A proline set within a helix, flanked by phenylalanine and leucine, was the most distinctive residue of the site on the target, L-dopachrome isomerase from Leptotrombidium deliense. A 92-residue minibinder was varied against this surface. All structures and shifts in binding described here were computed, and none was checked by experiment.

Target sequence: MPALEVITNVPKDKIPADLARNLADTVSKLFGRPAAYVCVTIRPDTIISWGGKDAPAALVHISSIGLIDRERNKKASTTLFPLFHKNLGVTADRLFILFHEFTADNWGFKDSDKVNFG

Starting binder sequence: GREELLEELREMLRNAMEIFVDNPNLFELVAEAAAAYILYMAERELEDIGDEEERRREIEEMAREIRRIVEEARREFREARREWEREQRRRQ

Backbone model:
Amino acid sequence: MPALEVITNVPKDKIPADLARNLADTVSKLFGRPAAYVCVTIRPDTIISWGGKDAPAALVHISSIGLIDRERNKKASTTLFPLFHKNLGVTADRLFILFHEFTADNWGFKDSDKVNFG
Amino acid sequence: GREELLEELREMLRNAMEIFVDNPNLFELVAEAAAAYILYMAERELEDIGDEEERRREIEEMAREIRRIVEEARREFREARREWEREQRRRQ
């Protein structure tokens, strides 16, 4: 059950229309969960202060029921940094990806007793 | 440096082949993004070369190496995908 939130100062009209879908598919593969269980949000036009510059920047949150550890996080970052650079123009020094691990007990969703978290 | 960036590209492509074997379009999207990202990093490292002709030549050489590595990865992906498809048929 992953969730991806992208907070960026990039204007909405500069964000590719298929980015949220491509990110959902990417996160689906990274976490081994069906794309139907992945929620992606993109918050454009956000005020960001980063080194006093107006260049593109992004703060990204990835939340997951389990599957957060050093090795997995490195693979996710290795895959996602180039995608954010291509689609948002955000360079590596202006992108944070923050990883948040949850237990199933702390994640409310429909039919939570029917999902295999193994 | 140049060799470090090329090795990073190889790792990105290996990672993408493993993760996206069942989605060729997503593999290609990630591979193209990785190539562009590594070239951008190389251009930044070469920014301090004062001789513009030398800098252009070095960037062109890097671009050629990146294309070669990506084409090799594309060939390896097609092989990995054929093996994956055979495994899916055996499991049906």

In the starting model, that proline, Pro82, lay against Met12 of the binder's first helix and Ala33 and Tyr37 of its second. The binder's Ile19, Phe20 and Asp22 gathered around target Lys29. Substitutions were always made in the best design so far, called the working design.

## Design 1: F20A and D22G

The F20A/D22G variant was predicted to be less able to bind the target. Phe20 had rested against target Thr26, Lys29 and Thr79, whereas alanine kept no lasting contact, and glycine in the loop gave up Asp22's salt bridge to Lys29. Either loss could have been responsible, and the starting design was retained.

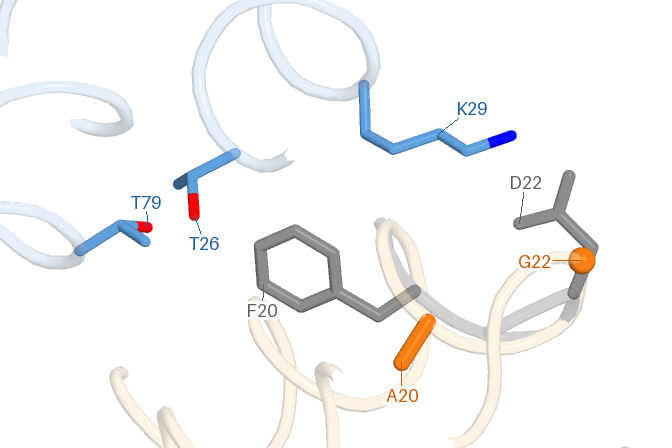
F20A and D22G are shown beside target Thr26, Lys29 and Thr79, with old side chains gray, new ones orange and target residues blue. These views use one predicted model apiece and draw its polar contacts as dashes; the discussion ignores those that don't recur across predictions.

## Design 2: L26I and E32K

Carrying L26I and E32K, the binder was expected to attach less firmly. On the second helix, Leu26 had packed against target Asp25, and Glu32 had paired with target Lys86. The variant could not be placed reliably, so repulsion between the lysines remained only a possible cause. Neither substitution was kept.

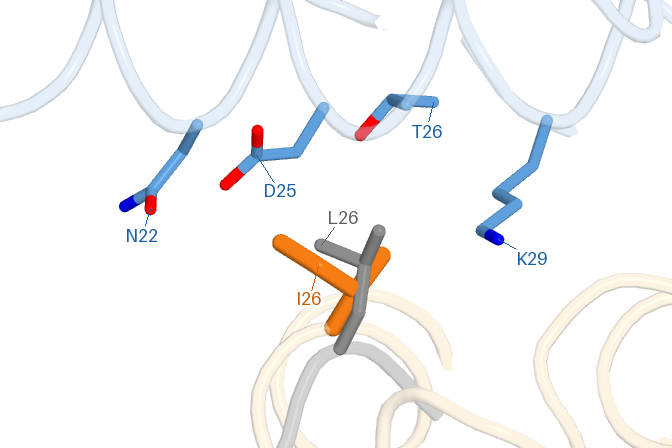
L26I is shown beside target Asn22, Asp25, Thr26 and Lys29.

## Design 3: A34S and Y37I

Introduced into the working design, A34S and Y37I greatly loosened predicted binding and were discarded. Ala34 had only grazed target Pro82, while Tyr37 had covered Pro82, His85 and Ala92. Losing the broad aromatic ring plausibly mattered, but no dependable structure emerged, and the serine's effect could not be separated.

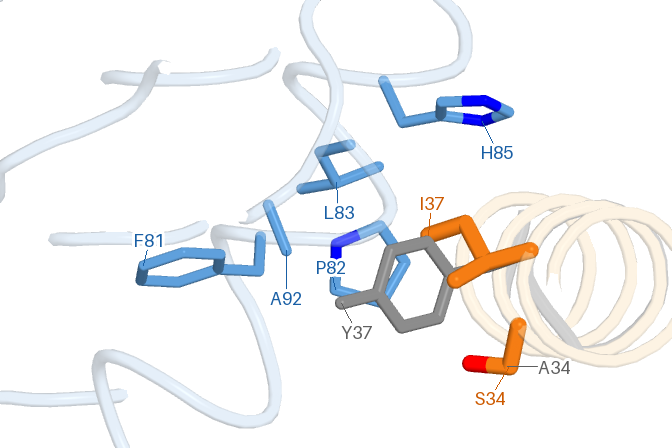
Y37I and A34S are shown near target Pro82, His85 and Ala92, with the variant laid onto the earlier design's pose.

## Design 4: E18W and A33L

Modelling E18W with A33L suggested far poorer binding, and the pair was rejected. Glu18 had formed a salt bridge with target Lys75, and Ala33 had nestled against target Pro82, Leu83 and Lys86. Leucine may have been too bulky there, and tryptophan could not supply the charge, although the variant's placement was too uncertain to confirm either explanation.

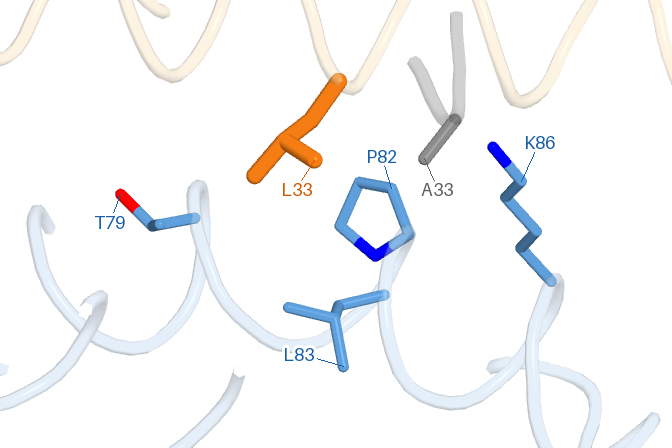
A33L is shown among target Thr79, Pro82, Leu83 and Lys86.

## Design 5: A34M

In predicted binding, A34M made the binder far superior to the working design. Where alanine had scarcely reached target Pro82, methionine packed against it. The longer nonpolar side chain probably filled space beside the proline ring, evidently outweighing the loss of the salt bridge between binder Glu18 and target Lys75. This variant became the working design.

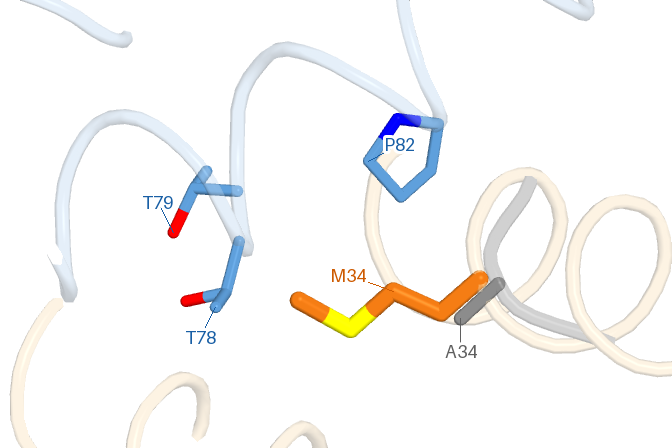
A34M is shown beside target Thr78, Thr79 and Pro82.

## Design 6: F20N and N23D

The F20N/N23D variant was predicted to be much less able to bind and was set aside. Asn20 only brushed target Lys29, forfeiting the phenyl ring's packing against Thr26, Lys29 and Thr79. Position 23 stayed at the fringe of Lys29, without a salt bridge. As in Design 1, the result suggested a need for nonpolar bulk at position 20, although Phe20 was never changed alone.

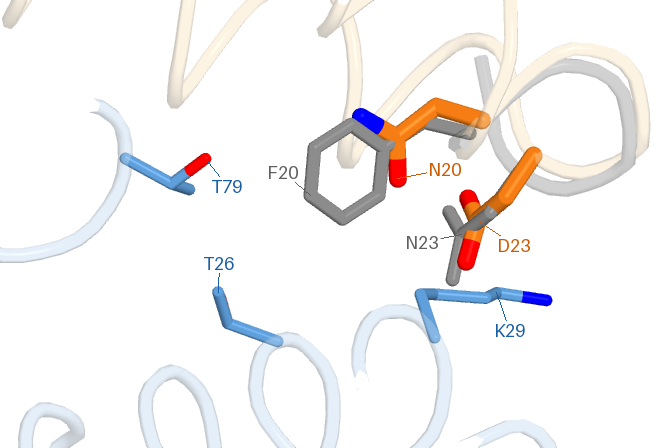
F20N and N23D are shown with target Thr26, Lys29 and Thr79.

## Design 7: N23S and Y40D

With N23S and Y40D, the binder was expected to attach more firmly. Ser23 formed a hydrogen bond to target Lys29, which asparagine had hardly touched. Asp40 gave up tyrosine's contact with target Thr91 but stayed against His85 and hydrogen-bonded to it. Binder Leu26 also gained packing against Lys29. Either short polar side chain may have helped, and both were carried forward.

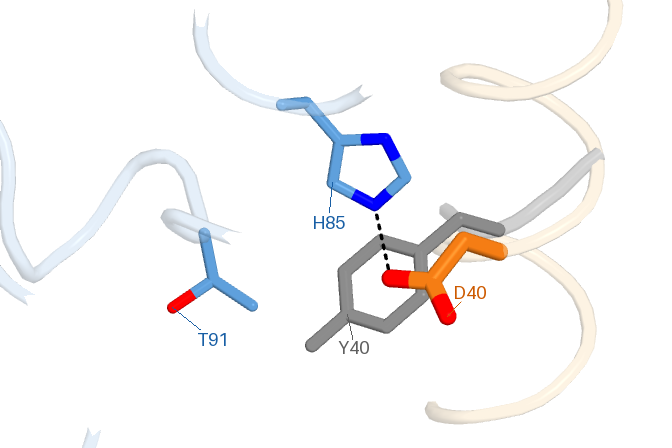
Y40D is shown beside target His85 and Thr91.

## Design 8: E7R

Built into the working design, E7R left predicted binding about the same. Neither side chain at this first-helix position made sustained contact with the target, which probably explained why reversing the charge mattered so little. Glu7 was retained.

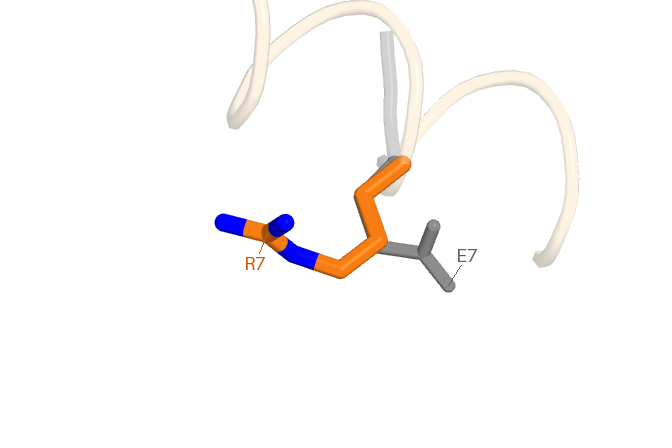
E7R is shown with no target residue close enough to be drawn.

## Design 9: I19H and L26K

Calculations on I19H with L26K suggested much poorer binding, and both were dropped. His19 kept isoleucine's contact with target Leu30 but not Lys29. Lys26 merely skimmed target Asn22 and Asp25, where leucine had packed against Asp25 and Lys29. Binder Asn15 gained hydrogen bonds to target Thr78 and the Lys75 backbone, but these apparently could not offset the losses, which extended to contacts made by binder Ser23, Leu29 and Ala33.

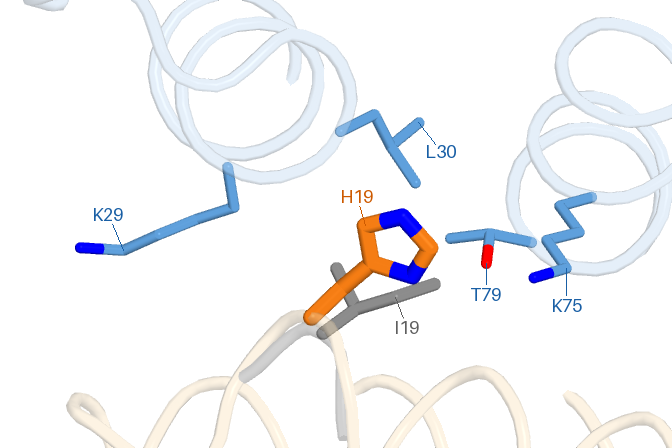
I19H is shown among target Lys29, Leu30, Lys75 and Thr79.

## Design 10: L26K

In computed binding, L26K alone made the binder far inferior to the working design and was not kept. Lysine stayed against target Asp25 and formed a salt bridge with it, but lost Lys29. Binder Leu29, Val30 and Ala33 also lost packing against target Asn22, Thr79 and Leu83, respectively, while binder Glu11 paired with target Lys74. The new charge pairs seemed a poor exchange for close packing along the second helix.

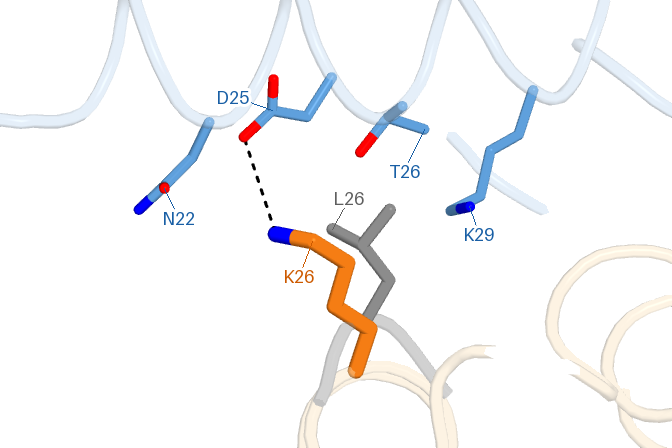
L26K is shown beside target Asn22, Asp25, Thr26 and Lys29.

## Design 11: M34L

The M34L variant was predicted to be less able to bind, so Met34 stayed. Leucine still lay against target Pro82, and elsewhere binder Glu32 paired with target Lys86 and binder Arg44 met target Thr91. These contacts did not explain the decline. Unbranched methionine may simply have fitted the proline more closely.

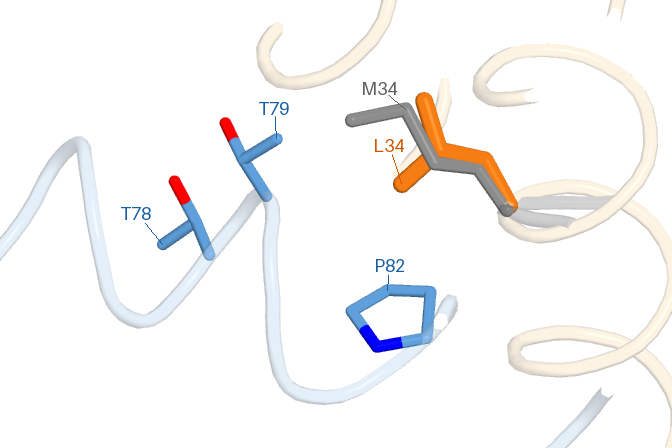
M34L is shown with target Thr78, Thr79 and Pro82.

## Design 12: Y37F

Carrying Y37F, the binder was expected to attach about as firmly as before. Phenylalanine covered the same target residues as tyrosine, namely Phe81, Pro82, His85 and Ala92, implying that the ring mattered more than its hydroxyl. The working design kept Tyr37.

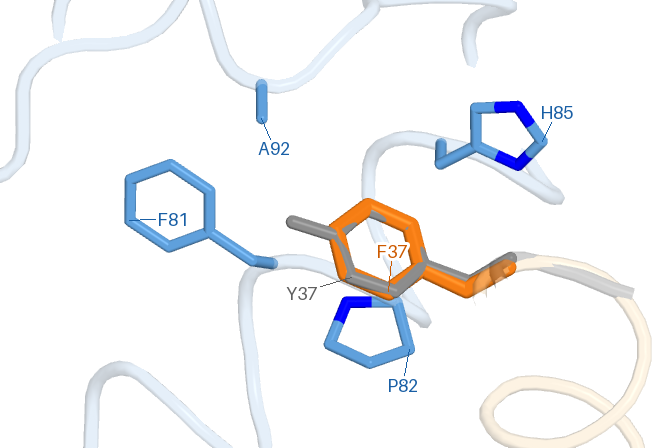
Y37F is shown among target Phe81, Pro82, His85 and Ala92.

## Design 13: I19V and S23G

Engineered into the working design, I19V and S23G loosened modelled binding and were not adopted. Valine preserved the contacts with target Lys29 and Leu30, but glycine lost serine's hydrogen bond to Lys29. Binder Leu29 also left target Asn22, although binder Glu32 paired with target Lys86. The missing hydrogen bond was a plausible cause, as were a more flexible loop and valine's smaller volume.

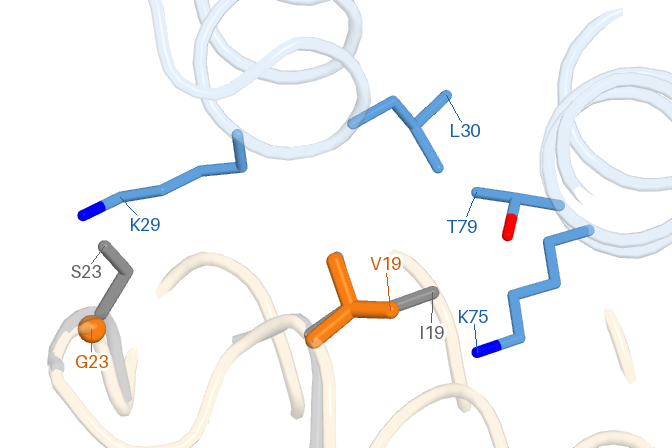
I19V and S23G are shown near target Lys29, Leu30, Lys75 and Thr79.

## Design 14: A36V

Modelling A36V suggested essentially unchanged binding. Valine, like alanine, made only glancing contact with target His85, so its added bulk apparently found little to engage. Ala36 was retained.

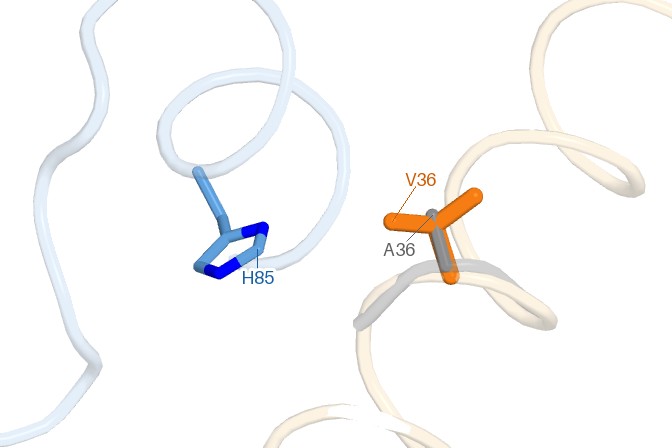
A36V is shown beside target His85.

## Design 15: D40H and R44T

In predicted binding, D40H with R44T was roughly on par with the working design, which was left unchanged. His40 lacked aspartate's hydrogen bond to target His85 but packed against both His85 and Thr91, while Thr44 lost arginine's faint contact with Thr91. Added packing may have balanced the lost bond.

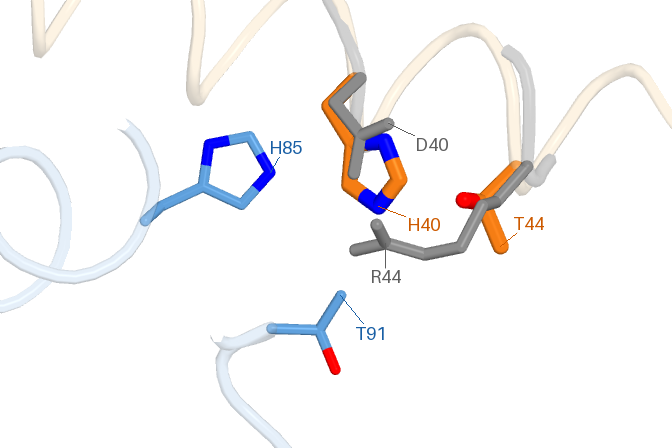
D40H and R44T are shown with target His85 and Thr91.

## Design 16: M12H

The M12H variant was predicted to be less able to bind and was rejected. Methionine had spanned target Thr78 and Pro82, whereas histidine reached only Thr78. A salt bridge gained between binder Glu32 and target Lys86 apparently did not make up for the lost nonpolar contact with the proline.

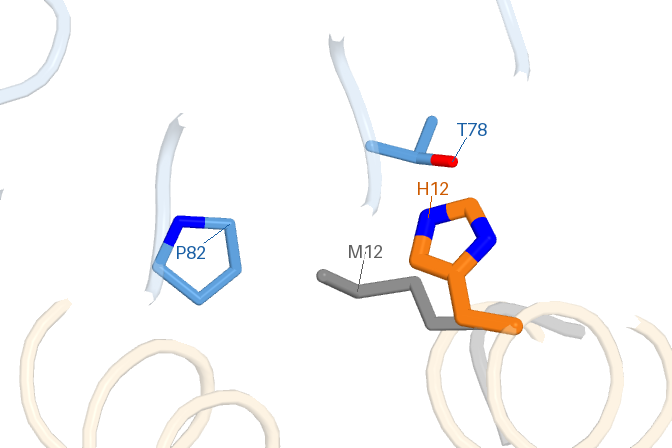
M12H is shown beside target Thr78 and Pro82.

## What the predictions favored

The best design overall was Design 7, which combined A34M, N23S and Y40D. Its interface was modelled with confidence, and it was predicted to bind far better than the starting design.

Final binder sequence: GREELLEELREMLRNAMEIFVDSPNLFELVAEAMAAYILDMAERELEDIGDEEERRREIEEMAREIRRIVEEARREFREARREWEREQRRRQ

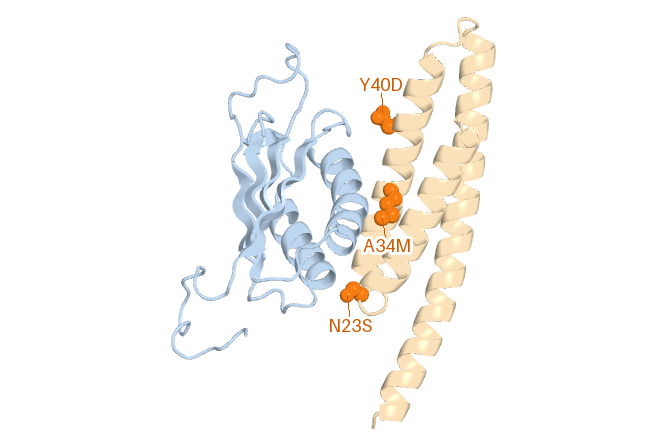
The whole final complex is shown with the target pale blue, the binder pale orange and the side chains that differ from the start as orange spheres.

Above all, the predictions favored nonpolar packing around target Pro82. Methionine at binder position 34 outperformed both alanine and leucine, methionine at 12 outperformed histidine, and either tyrosine or phenylalanine served at 37. Around target Lys29, they favored leucine over lysine at binder position 26. Paired substitutions gave more tentative support to the binder's nonpolar Ile19 and Phe20, its polar loop residues Asp22 and Ser23, and a small residue at 33 against target Leu83. At binder position 40, aspartate or histidine appeared to suit target His85, while positions 7 and 36 tolerated the changes tried.

The predictions argued against trading close packing for salt bridges and, less conclusively, against removing the aromatic rings at binder positions 20 and 37, enlarging position 33 or putting glycine into the loop.